# Reading a nanobody interface, one variant at a time

The target was the N-terminal MTTase domain of tRNA-2-methylthio-N(6)-dimethylallyladenosine synthase from Syntrophomonas wolfei subsp. wolfei. Its binding site combined helical surfaces with neighbouring loops.

Target sequence: LKYRILTYGCQMNVRDSETIAGLLEGSGFNQAEDLSEADLIVFNTCSVRHSAENKVYGKLGEIASLKKKRPELLIAFGGCMAQLPEVRQKLKKRGVDVVFGTHNIHELPYLIARAKE

Starting nanobody (VHH): QVQLQESGGGLVQPGGSLRLSCAASGFTIINYMMSWVRQAPGEGREWVSSISRGTDITYYDDSVKGRFTIARDNVKNTLYLLMDSLKSDDTAVYYCTTTMIDIRRKQISLVWGQGTQVTVSS

This is the structural model for those sequences.
Amino acid sequence: LKYRILTYGCQMNVRDSETIAGLLEGSGFNQAEDLSEADLIVFNTCSVRHSAENKVYGKLGEIASLKKKRPELLIAFGGCMAQLPEVRQKLKKRGVDVVFGTHNIHELPYLIARAKE
Amino acid sequence: QVQLQESGGGLVQPGGSLRLSCAASGFTIINYMMSWVRQAPGEGREWVSSISRGTDITYYDDSVKGRFTIARDNVKNTLYLLMDSLKSDDTAVYYCTTTMIDIRRKQISLVWGQGTQVTVSS
């Protein structure tokens, strides 16, 4: 299975994306060269601002449309933006399968497997 | 047949120690990320710890970090959870689990053991 991480907002979020990549590779995923090859797409958001929020939702809409053609595609969404309750409800409506926060990045492989149950 | 069987649970006083074992059959645990998950009565399942495939990289929930140690014995094909400084909050059924990836079907599933009860009580 292949993954791709989309990092949004803050350039300082690179360490979290590196941690996520290491966790996914440690559970058997390999990095995809592009979004069309990915079986798992991870949004890693670093801050919440109205303008940045719109860009994230726009990209999520584009990615969610891929699920119509590829129903096995998994979408995980995490970071600071994912910690807001009102955002979590919007994410589920937009095709997100797994929501994780900044405090439970290490649970991500387990959460992904649970979502497929 | 892929199976996981936990053992080593029991009744222990606060501050005590236990070692849980998870014997695996039908697959080789070094090739999979192995995890411990616990469930207290009336609560959902709570992830506890994981160890990466192929390496000794370990991960812990903050509530157990520094007290619990995950380890594996590749010769015995057995996963361990060494629990020290046990608290009443650690009372739960403990399961070992692993993610199985079926590359041909592009499927992810969890394999679960039957669980072992740990009770921390004065």

Residues are numbered sequentially along each chain, not by an antibody scheme. The nanobody's CDR1 and CDR2 loops met the target around L23 to G28, its framework covered target H106, E107 and Y110, and CDR3 reached target L1, D39 and the stretch from A113 to E117.

All structures and binding changes were computed, not measured. Each design was compared with the template, the best design up to that point.

## 1. I103S

I103S likely made the nanobody a tighter binder than the starting design. In CDR3, isoleucine had made no lasting target contact, whereas serine hydrogen-bonded to the backbone of target L1. A small polar group may suit this spot better than an unused hydrophobic one. This design became the template.

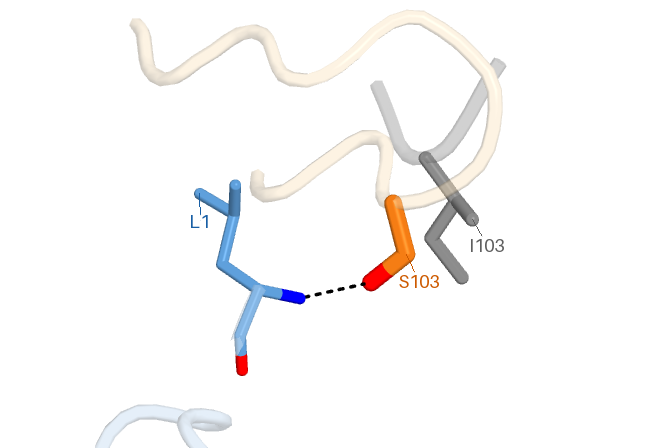
I103S beside target L1, with the old side chain in gray, the new one in orange and the target in blue. Only one of the repeated predictions is pictured each time, with dashes for its possible hydrogen bonds; the text counts only contacts that most of the models share.

## 2. S52F

S52F may have left the nanobody less potent at binding than the template. The CDR2 serine had only grazed target G26. Phenylalanine reached target G22 and L23, but binder R53 traded its backbone-to-backbone hydrogen bond with target G26 for another bond to that residue, and binder M33 lost target G26 and S27. The ring probably displaced its neighbours.

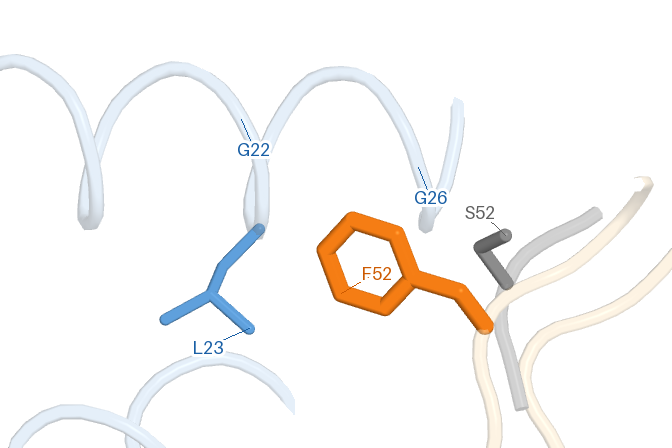
S52F with target G22, L23 and G26.

## 3. R53K + Y59E

For R53K + Y59E, the predicted verdict was a severely impaired binder. In the template's CDR2, R53 hydrogen-bonded to the backbone of target E25 and G26, while Y59 rested against target L23 and H106. The variant could not be placed reliably on the target, so neither mutation could be singled out.

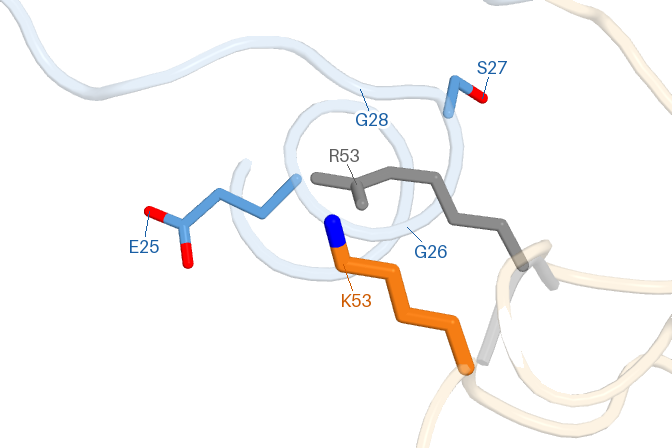
R53K with target E25 to G28.

## 4. L110Q

With L110Q, computed affinity worsened sharply. This CDR3 leucine had nestled against target A113, R114 and E117, and the variant gave no trustworthy bound structure. Even charged residues have hydrocarbon stems, which probably offered a surface better suited to leucine than to a polar amide.

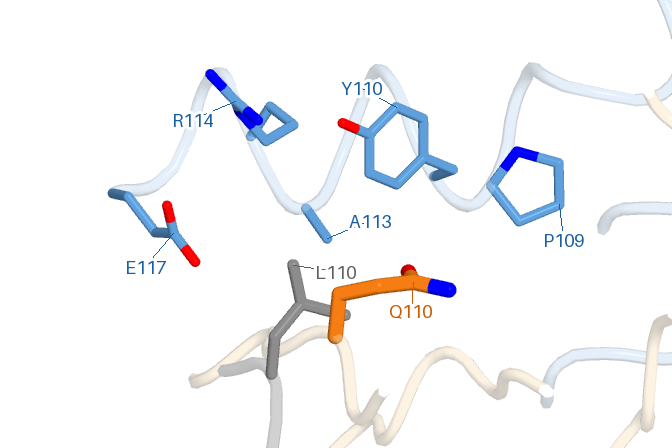
Binder mutation L110Q with target A113, R114 and E117.

## 5. R53N + Y59N

R53N + Y59N likely produced a far looser binder than the template. No dependable binding arrangement emerged. Asparagine lacks both arginine's reach and tyrosine's broad ring, so it may have failed to replace their contacts around target E25 and H106, though the cost of each mutation remained unknown.

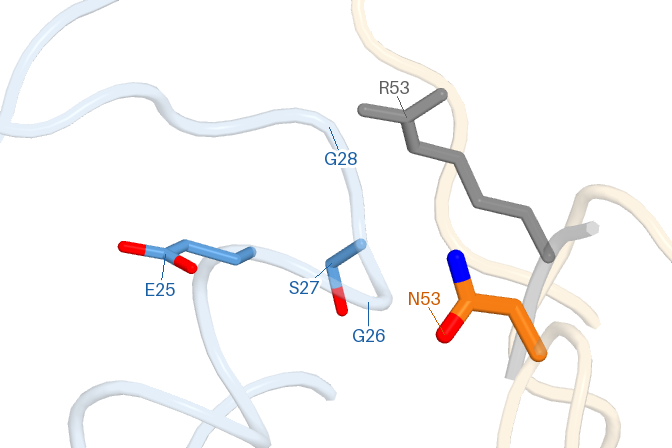
R53N with target E25 to G28.

## 6. T99I

T99I may have rendered the nanobody more potent at binding. Threonine in CDR3 had touched target A113, and isoleucine kept that contact while adding target P109. Both side chains branch near the backbone, but isoleucine is larger and nonpolar, which plausibly matched the alanine and proline surface. T99I joined I103S in the template.

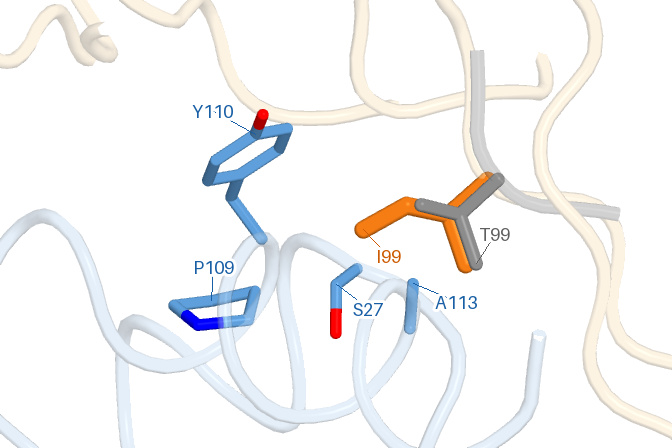
T99I with target S27, P109, Y110 and A113.

## 7. K106R

The modelled verdict on K106R was a roughly equivalent binder. The CDR3 lysine had lain against target L1 and formed a salt bridge with target D39. Arginine preserved the bridge, but lost the packing and approached the like-charged target R70. The retained charge pairing may have mattered most. The template kept lysine.

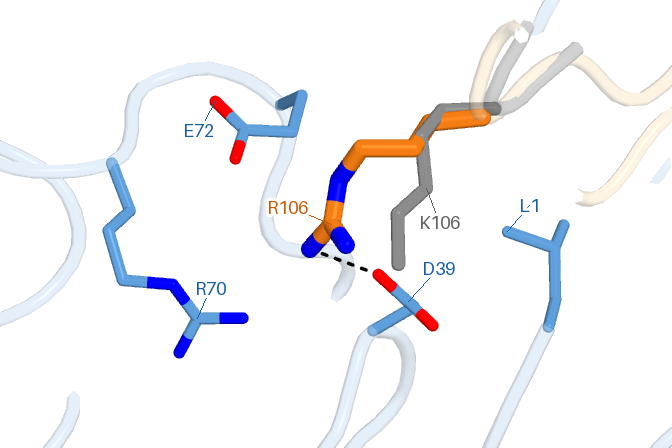
K106R with target L1, D39, R70 and E72.

## 8. S52Q

Predicted affinity fell with S52Q. Like serine, glutamine touched target G26, and it added a hydrogen bond to the backbone of target G22. However, binder R53 lost its main-chain bond to target G26 and its contact with G28, while binder M33 lost target S27. As with phenylalanine, a larger residue seemed to gain contacts at its neighbours' expense.

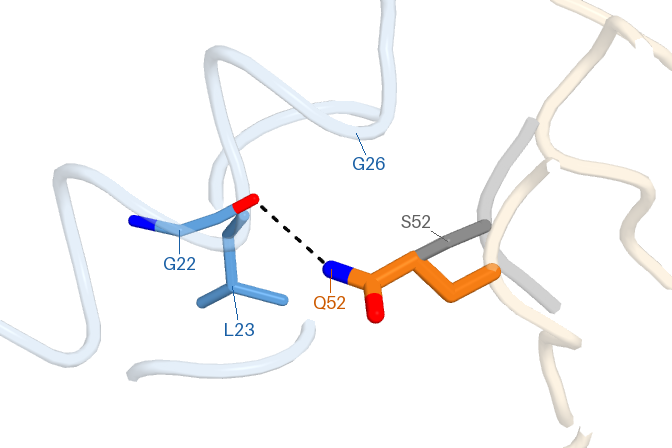
S52Q with target G22, L23 and G26.

## 9. L110F

L110F likely loosened binding relative to the template. Phenylalanine met the same target residues as leucine, namely Y110, A113, R114 and E117, but binder framework residue W112 lost its hydrogen bond to target E117. Hydrophobicity alone was apparently not enough, and the ring's shape may have disturbed that bond.

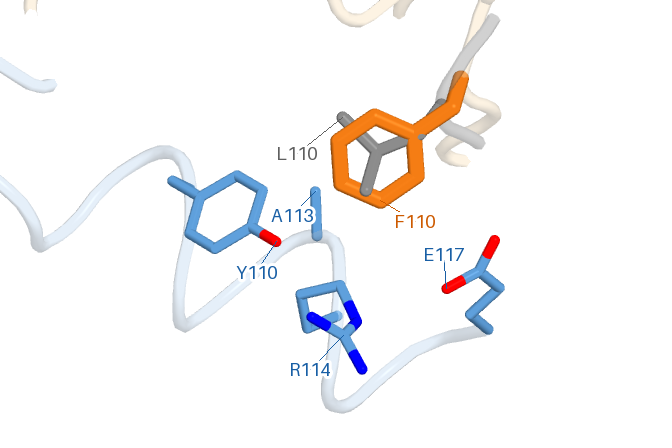
Binder mutation L110F with target Y110, A113, R114 and E117.

## 10. I108L

I108L may have left the nanobody about as potent at binding as the template. At this CDR3 position, both isomers sat against target L1, F29, A113 and K116. Binder S103 lost its bond to the target L1 backbone without evident cost, suggesting that this bond was not the whole explanation for serine's benefit. Isoleucine stayed.

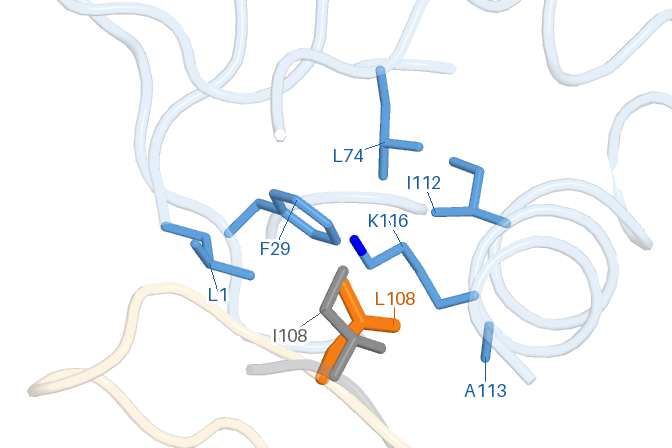
I108L with target L1, F29, A113 and K116.

## 11. L110V

For L110V, the computed verdict was a greatly impaired binder. Valine touched target Y110 and made a backbone hydrogen bond to target E117, but gave up leucine's packing on A113, R114 and E117. Target Y110 also exchanged binder V37 and W47 for S35 and T97, and binder R53 lost its main-chain bond to target G26. The shorter side chain seemed to let the whole interface shift.

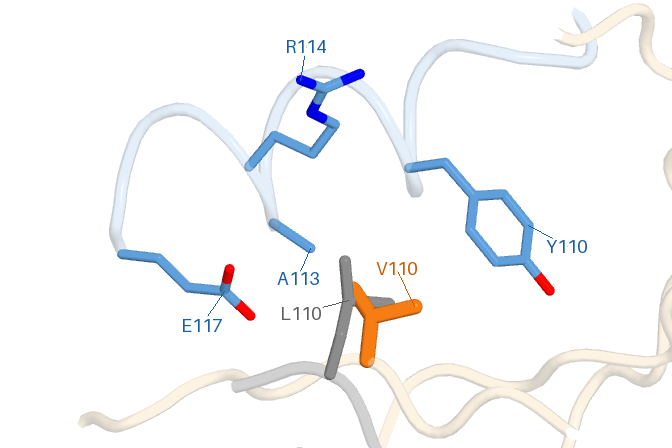
Binder mutation L110V with target Y110, A113, R114 and E117.

## 12. I99N + L110Y

With I99N + L110Y, expected affinity dropped steeply. The original side chains had together covered the target from P109 to E117, sharing A113, and the variant had no credible docked structure. Polarity at binder position 99, bulk at 110, or both could have been responsible.

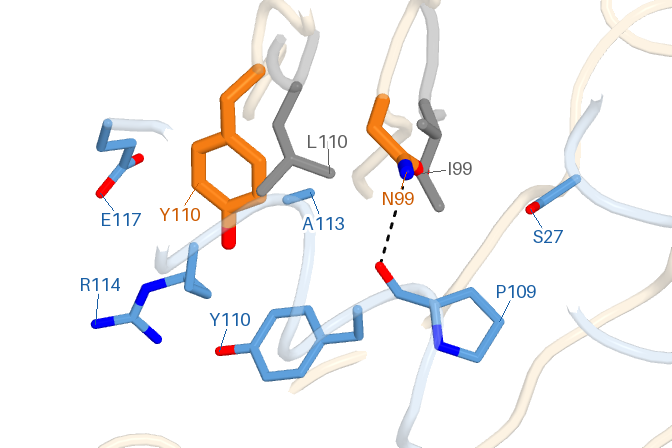
Binder mutations I99N + L110Y with target P109, Y110, A113, R114 and E117.

## 13. I108F

I108F likely made a looser binder than the template. Phenylalanine retained isoleucine's partners and also reached target L74 and I112, while binder R53 slipped off target G28. Touching more residues did not mean fitting better, perhaps because the ring was too bulky for this patch.

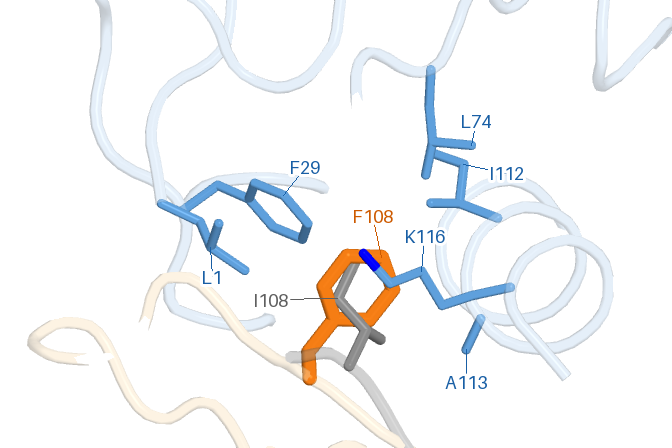
I108F with target L1, F29, L74, I112, A113 and K116.

## 14. M34S + I57K

M34S + I57K may have made the nanobody more potent at binding. Neither position 34 in CDR1 nor 57 in CDR2 held a stable target contact before or after, although binder T97 newly leaned on target Y110. The contacts did not clearly explain the gain, and neither mutation was tried alone. Both entered the template.

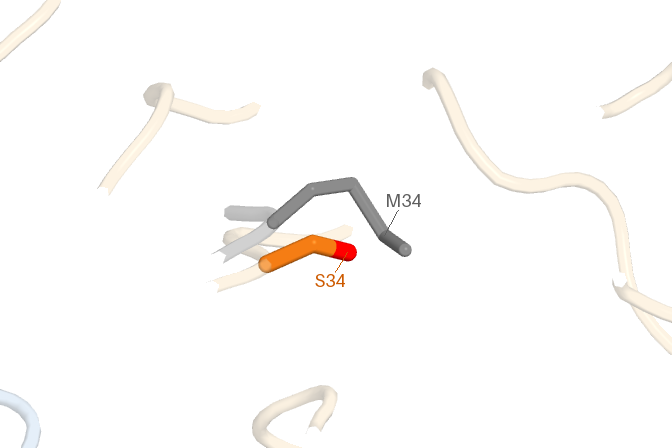
M34S, with no target residue near enough to be drawn.

## 15. I108F + L110Q

The predicted verdict on I108F + L110Q was a much impaired binder. Phenylalanine added target I112 to isoleucine's contacts, but glutamine held only target A113, losing leucine's hold on R114 and E117. Binder T97 also parted from target Y110. Each mutation had been unfavourable alone on an earlier template, so both may have contributed.

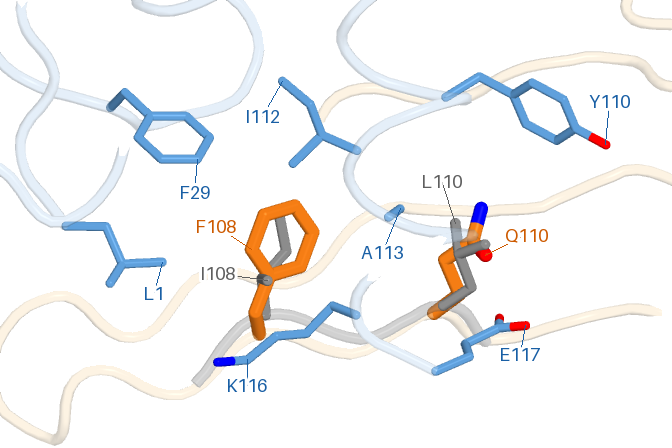
Binder mutations I108F + L110Q with target L1, F29, I112, A113 and E117.

## 16. I108L

With I108L on the updated template, computed affinity was about maintained. Leucine kept target L1, A113 and K116 and exchanged target F29 for I112. The patch again seemed to accept either aliphatic isomer, and the template was unchanged.

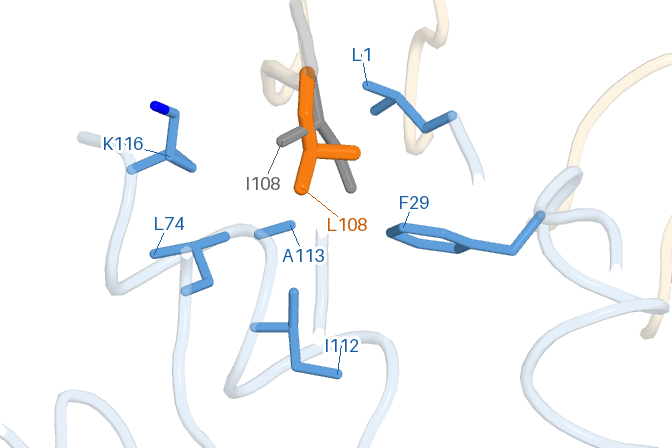
I108L with target L1, F29, I112, A113 and K116.

## The resulting design and what the target favoured

The best design carried M34S + I57K + T99I + I103S. It was predicted to bind far better than the starting nanobody, with a confidently modelled interface.

Final sequence: QVQLQESGGGLVQPGGSLRLSCAASGFTIINYMSSWVRQAPGEGREWVSSISRGTDKTYYDDSVKGRFTIARDNVKNTLYLLMDSLKSDDTAVYYCTTIMIDSRRKQISLVWGQGTQVTVSS

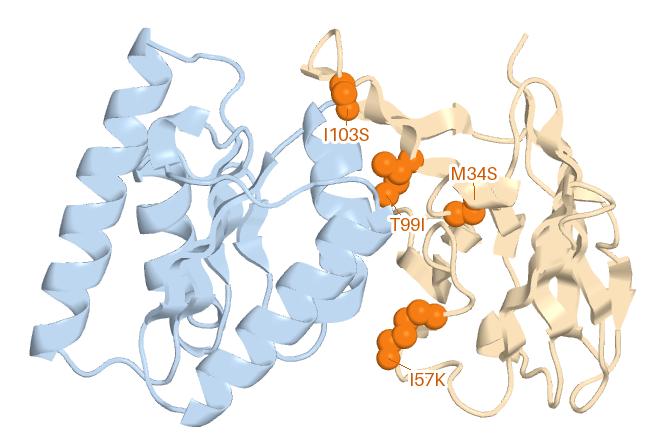
The final complex, with the target in pale blue, the binder in pale orange and the mutated side chains as orange spheres.

The predictions favoured medium-sized aliphatic side chains in CDR3 around target A113: isoleucine at binder position 99, isoleucine or leucine at 108, and above all leucine at 110, where every replacement fared worse. Beside them, binder framework residues V37, W47 and W112 surrounded target Y110.

Elsewhere on the binder, the predictions favoured a small serine at 52 and retaining R53 and Y59, though those two were only changed together. Lysine or arginine at 106 paired with target D39. Serine was preferred to isoleucine at 103, even though its hydrogen bond was absent from the final model, and S34 with K57 helped as a pair without direct contact.

The predictions argued against enlarging binder position 52, placing aromatic rings at 108 or 110, and making 110 shorter or polar. On this target, a new contact was often a poor trade when it unsettled existing ones.